The starting design is an antibody Fv modelled against a PKD domain-containing protein from Chitinophagaceae. All structures and binding effects here are computed predictions, not experimental findings.

Target sequence: MLAAIATISSCSKAIDCVLEGATTSISATKDASNVKQYTFKPGYLGSHSVSTVDWDFGDGQKTTTTGVASVVHTYATAGTKQVKATIKIKNKNKTCSAMPQKAVEVQ

Starting design: VH: EVQLLESGGGLVQPGGSLRLSCAASGFDFDDYAMNWVRQAPGKGLEWVSSILGSGSLTYYADSLKGRFTISRDNSKNTLYLQMNSLRAEDTAVYYCARILLTGDSIWGQGTLVTVSS VL: QSVLTQPPSASGTPGQRVTISCTGTSSIIESLNFVSWYQQLPGTAPKLLIYGANKRPSGVPNRFSGSKSGTSASLAISGLRSEDFADYYCGTLDLSGFSRVFGGGTRLEIK

Binder residues are marked HC (heavy chain) or LC (light chain), and unmarked residues belong to the target. Numbering is sequential along each chain rather than by an antibody scheme.

The heavy-chain loops gather around target residues Tyr44 to Ser49, with HC Ala33 and HC Gly53 making backbone hydrogen bonds to Ser47 and His48. CDR-H3 and the light chain lean on a helical stretch from Asp16 to Thr23, while HC Asp28 and HC Asp31 meet Lys92. Each variant is compared with the baseline, the best design so far.

Q: True or false: the variant with HC p.Leu100Ser and LC p.Leu95Ser is predicted to bind less tightly than the baseline.

A: True, far less tightly in the prediction. The leucines rest against Ser47 and Thr23, respectively, and with serines the binder cannot be placed reliably. Lost nonpolar packing is a plausible cause, though neither substitution can be blamed alone.

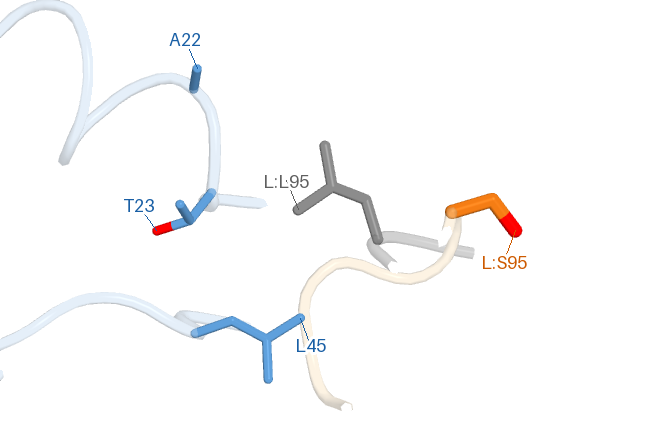
LC p.Leu95Ser is overlaid on the baseline pose near Ala22, Thr23 and Leu45, with the old side chain gray, the new one orange and target residues blue. Here and below, any dashes link polar atoms that lie close in one sampled model; the text goes by what most predictions agree on, which may be fewer bonds.

Q: Could you assess whether HC p.Asp28Asn makes a better or a worse binder?

A: A worse one, as modelled. The neutral amide gives up the salt bridge to Lys92 and finds no lasting partner, while HC Leu101 loses touch with Leu19. These contacts alone do not settle the cause.

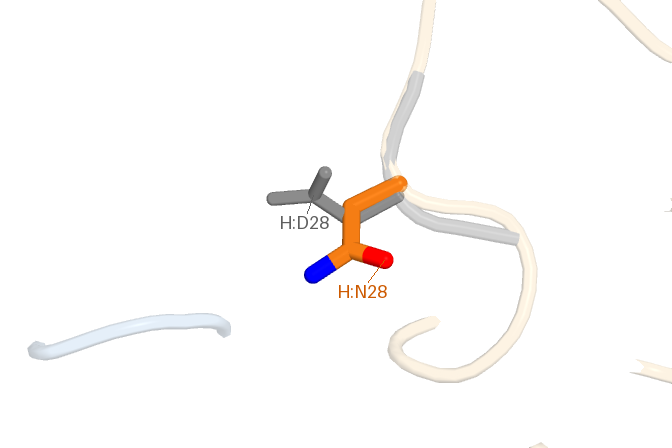
HC p.Asp28Asn is shown with the baseline overlaid on the variant's pose and no target residue near enough to draw.

Q: Is HC p.Gly53Met likely to harm binding?

A: Yes, the predicted harm is large. The glycine pairs its backbone with that of His48, and methionine leaves no dependable pose. So close an approach probably allows little room for a side chain.

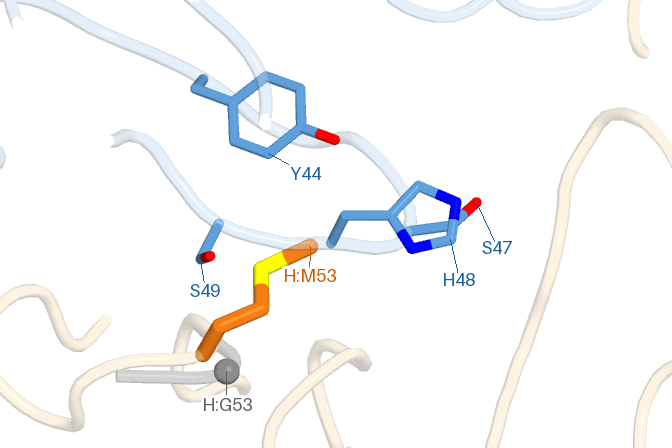
HC p.Gly53Met is overlaid on the baseline pose beside Tyr44, Ser47, His48 and Ser49.

Q: Does HC p.Asp28Tyr reduce predicted affinity?

A: No, predicted affinity stays about the same, and the baseline is kept. Tyrosine also gives up Lys92 without gaining a steady contact. The salt bridge therefore seems dispensable, and its loss alone cannot explain the asparagine result.

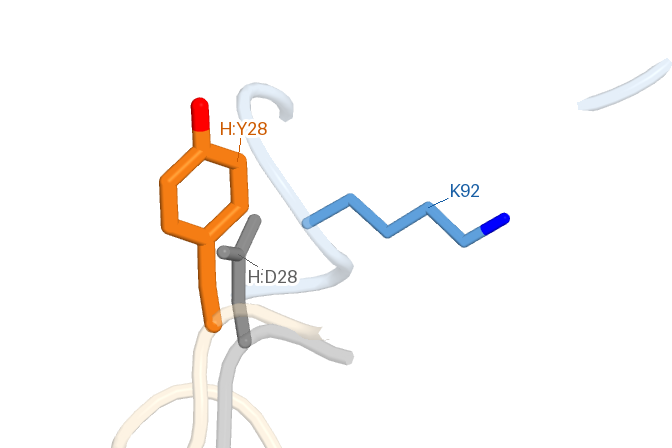
HC p.Asp28Tyr is shown with Lys92.

Q: True or false: HC p.Thr102Ile is expected to loosen binding.

A: False; modelled binding is tighter, and this variant becomes the baseline. Isoleucine touches Asp16 and Leu19 as threonine does, but its larger, nonpolar side chain may suit Leu19 better. CDR-H2 also adjusts: HC Leu52 reaches Val50, HC Ser56 meets Gly67, and the HC Ser54 backbone bonds to Ser49. Meanwhile, HC Leu57 leaves Val68 and LC Phe98 leaves Leu45.

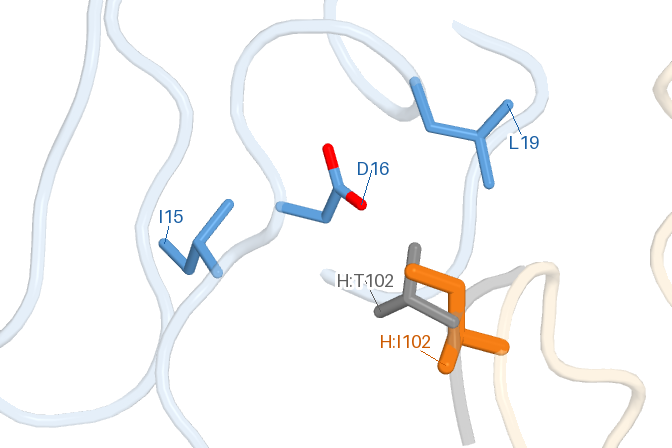
HC p.Thr102Ile is shown with Ile15, Asp16 and Leu19.

Q: Would you judge that LC p.Leu93Val with LC p.Leu95Ile makes a better or a worse binder?

A: A better one, by prediction, and both substitutions join the baseline. The shorter LC Val93 keeps Leu45 but releases Thr23, which LC Ile95 still touches. Side chains that branch near the backbone may fit this surface more neatly, though the gain belongs to the pair.

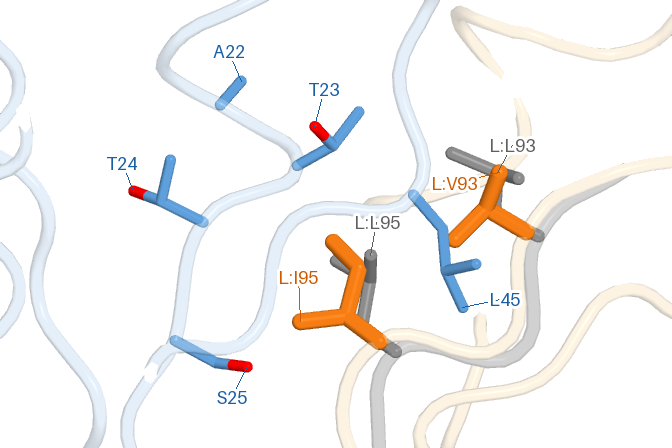
LC p.Leu93Val and LC p.Leu95Ile are shown with Ala22 through Ser25 and Leu45.

Q: Is combining HC p.Ala33Thr and HC p.Tyr59Gln likely to be harmful?

A: Yes, predicted binding is far worse, with no trustworthy pose. In the current baseline, HC Ala33 pairs with the backbones of Ser47 and His48. HC Tyr59 lies across Lys41, Gly43, Tyr44 and Leu45 and bonds to the Pro42 and Tyr44 backbones. Crowding by threonine, loss of the broad ring, or both could be responsible.

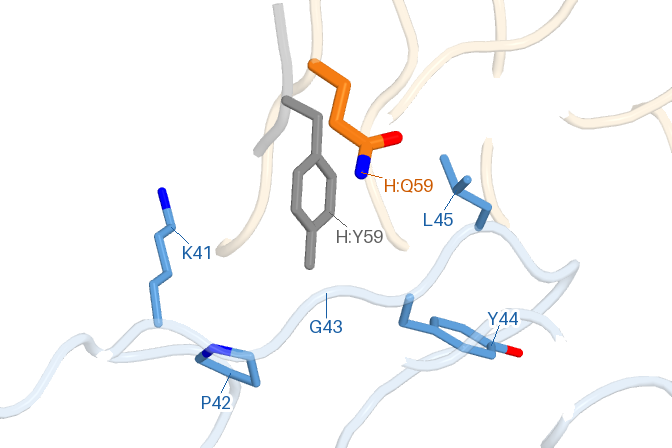
HC p.Tyr59Gln is shown with Lys41 through Leu45.

Q: Does LC p.Phe98His lower the computed affinity?

A: Yes, computed affinity falls. The phenylalanine now sits against Ile26, Ser27 and Gly43. Histidine keeps only Ser27 of these and adds a hydrogen bond to Ser25, while HC Leu57 loses Lys41. The new bond apparently does not repay the lost packing.

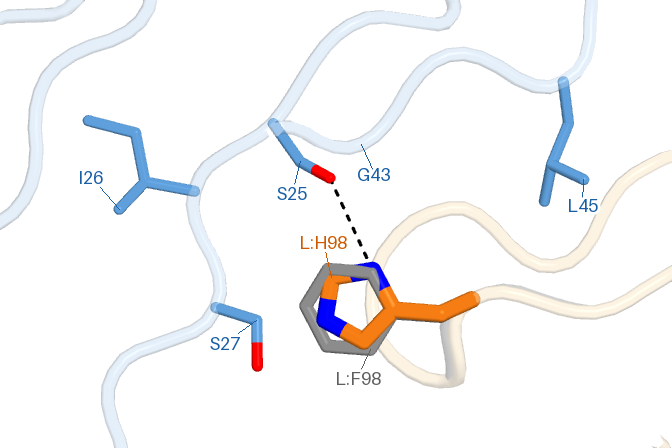
LC p.Phe98His is shown with Ser25, Ile26, Ser27, Gly43 and Leu45.

Q: True or false: HC p.Ile102Leu plus LC p.Val93Ile is predicted to weaken binding.

A: True, and the predicted loss is large. HC Leu102 still meets Asp16 and Leu19, and LC Ile93 keeps Leu45 and adds Thr23, which HC Leu101 loses. These modest changes do not explain so large a drop or single out either substitution.

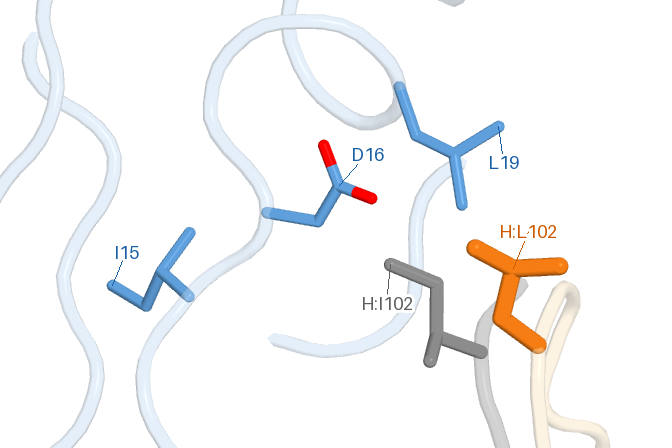
HC p.Ile102Leu is shown with Ile15, Asp16 and Leu19.

Q: Can you tell whether HC p.Asp31Gly gives a better or a worse binder?

A: Neither; modelled binding is comparable, so the baseline stands. Glycine drops the contacts with Lys92 but preserves the backbone hydrogen bond to His48. This again suggests that Lys92 contributes little.

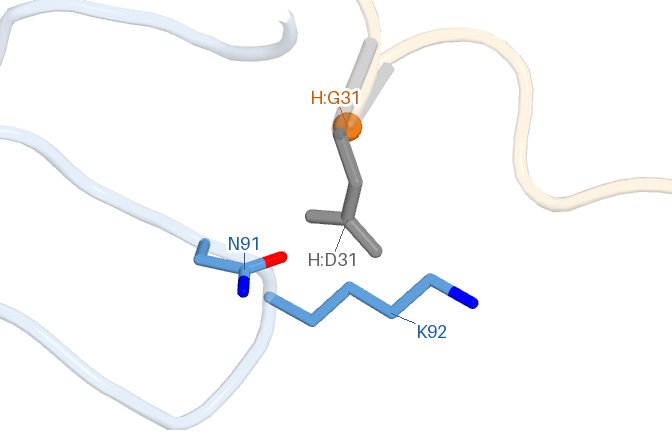
HC p.Asp31Gly is shown with Asn91 and Lys92.

Q: Is HC p.Leu101Asn likely to hurt binding?

A: Yes, severely, according to the prediction. The leucine nestles against Glu20, Thr23 and Gly46 while its backbone bonds to Ser47. With asparagine, no convincing pose emerges, perhaps because a polar amide cannot replace this packing between helix and loop.

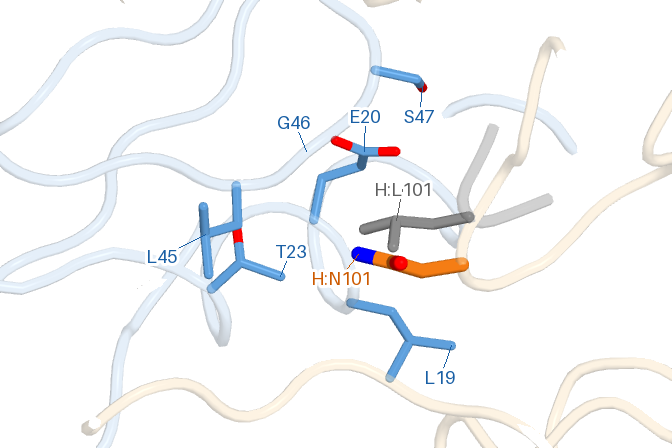
HC p.Leu101Asn is shown with Leu19, Glu20, Thr23 and Leu45 through Ser47.

Q: Does HC p.Ser50Gln reduce the expected affinity?

A: Yes, expected affinity drops sharply. Serine just grazes Leu45, and glutamine only brushes Tyr44, Leu45 and Gly46. Elsewhere, HC Ala33 loses its bond to His48, HC Ser54 its bond to Ser49, and HC Leu52 its contact with Val50. The longer side chain may push the target loop out of place.

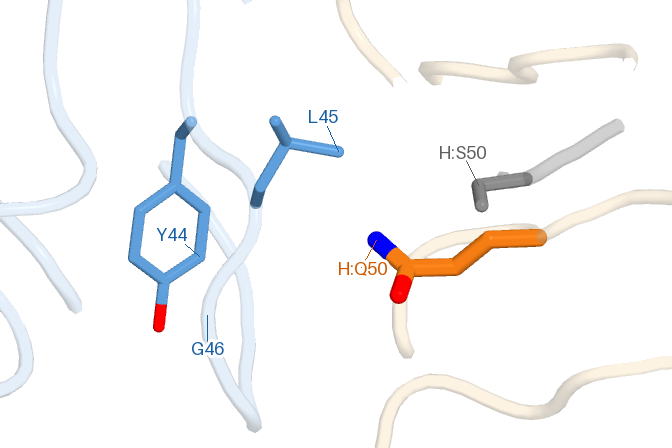
HC p.Ser50Gln is shown with Tyr44, Leu45 and Gly46.

Q: True or false: the LC p.Phe98Lys variant is modelled to bind less tightly than the baseline.

A: True; modelled binding is far weaker, and the pose is uncertain. A flexible, charged chain replaces the ring that covers Ile26, Ser27 and Gly43. Together with the histidine result, this suggests a preference for a nonpolar ring.

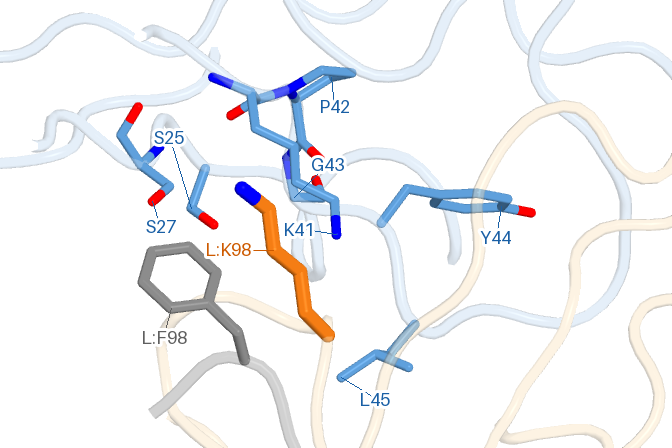
LC p.Phe98Lys is overlaid on the baseline pose near Ser25, Ser27 and Lys41 through Leu45.

Q: Could you weigh whether HC p.Tyr32Phe with HC p.Leu52Thr makes a better or a worse binder?

A: A worse one, as computed. HC Phe32 retains His48, whereas HC Thr52 keeps Tyr44 but misses Val50. HC Leu57 also loses Lys41, HC Tyr59 loses Gly43, and LC Phe98 loses Ile26. Thinner packing may be the cause, but the two substitutions are not tested separately.

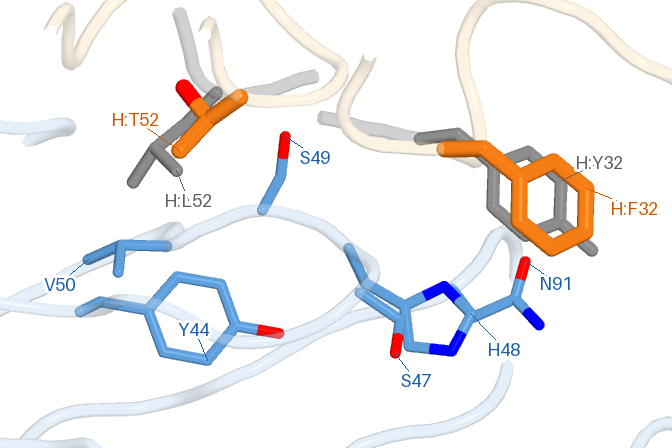
HC p.Tyr32Phe and HC p.Leu52Thr are shown with Tyr44, Ser47 through Val50 and Asn91.

Q: Is LC p.Ile95Leu likely to be harmful?

A: Yes, predicted binding is far poorer. Isoleucine rests on Thr23, and restoring leucine leaves the binder without a reliable placement. The two are isomers, so shape appears to matter here, at least alongside LC Val93.

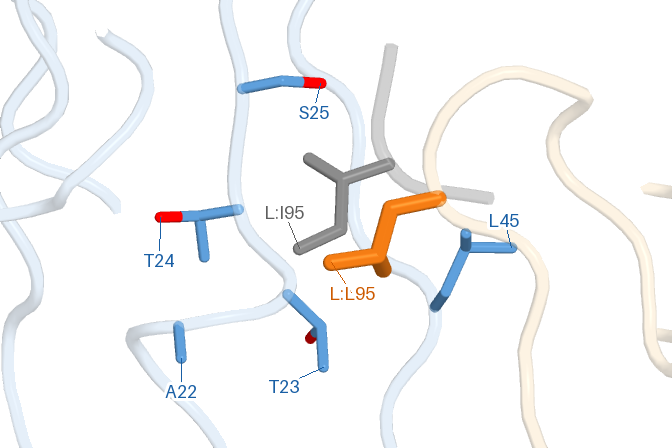
LC p.Ile95Leu is shown with Ala22 through Ser25 and Leu45.

Q: Does HC p.Gly53Asp reduce predicted affinity?

A: Yes, predicted affinity falls greatly. Glycine bonds to the His48 backbone, whereas aspartate, like methionine, yields no credible pose. Failure with such different side chains suggests that glycine's small size or backbone freedom is needed.

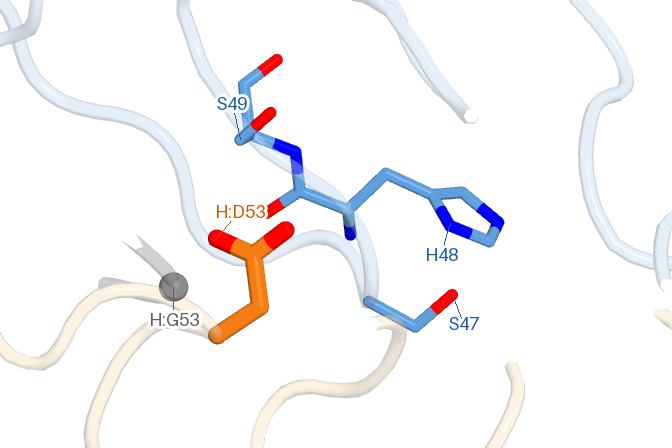
HC p.Gly53Asp is shown with Ser47, His48 and Ser49.

The best design carries HC p.Thr102Ile, LC p.Leu93Val and LC p.Leu95Ile. It is predicted to bind far better than the starting design, with moderate confidence in the modelled interface.

Final design: VH: EVQLLESGGGLVQPGGSLRLSCAASGFDFDDYAMNWVRQAPGKGLEWVSSILGSGSLTYYADSLKGRFTISRDNSKNTLYLQMNSLRAEDTAVYYCARILLIGDSIWGQGTLVTVSS VL: QSVLTQPPSASGTPGQRVTISCTGTSSIIESLNFVSWYQQLPGTAPKLLIYGANKRPSGVPNRFSGSKSGTSASLAISGLRSEDFADYYCGTVDISGFSRVFGGGTRLEIK

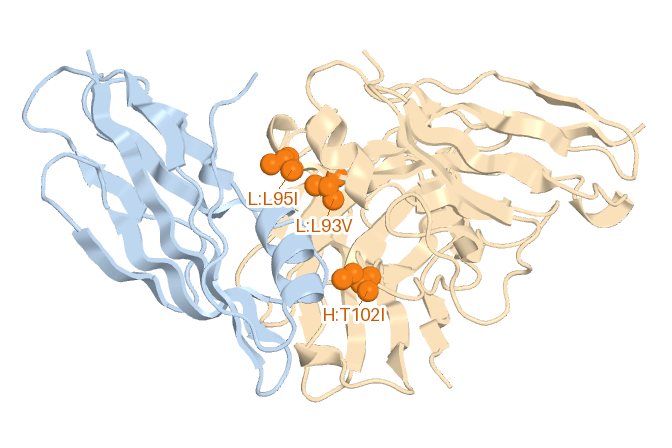
The final complex shows the target in pale blue and the binder in pale orange, with side chains that differ from the start as orange spheres.

The predictions favor a binder that holds the target's Tyr44 to His48 loop closely through hydrogen bonds, using the backbones of HC Asp31, HC Ala33, HC Gly53 and HC Leu101 and the side chains of HC Tyr59 and LC Arg100. Around that loop they favor well-fitted nonpolar groups: HC Leu101, HC Ile102 and LC Ile95 on the helical stretch, and LC Phe98 by Ile26 and Gly43. The ring of HC Tyr59 and the aliphatic HC Leu52 and LC Val93 also look worth keeping, although that evidence comes from paired substitutions.

Contacts with Lys92 appear optional, even though asparagine at HC position 28 fares worse. The predictions argue against replacing HC Gly53, enlarging HC Ser50, putting polar or charged groups in place of HC Leu101 or LC Phe98, and treating leucine and isoleucine as interchangeable.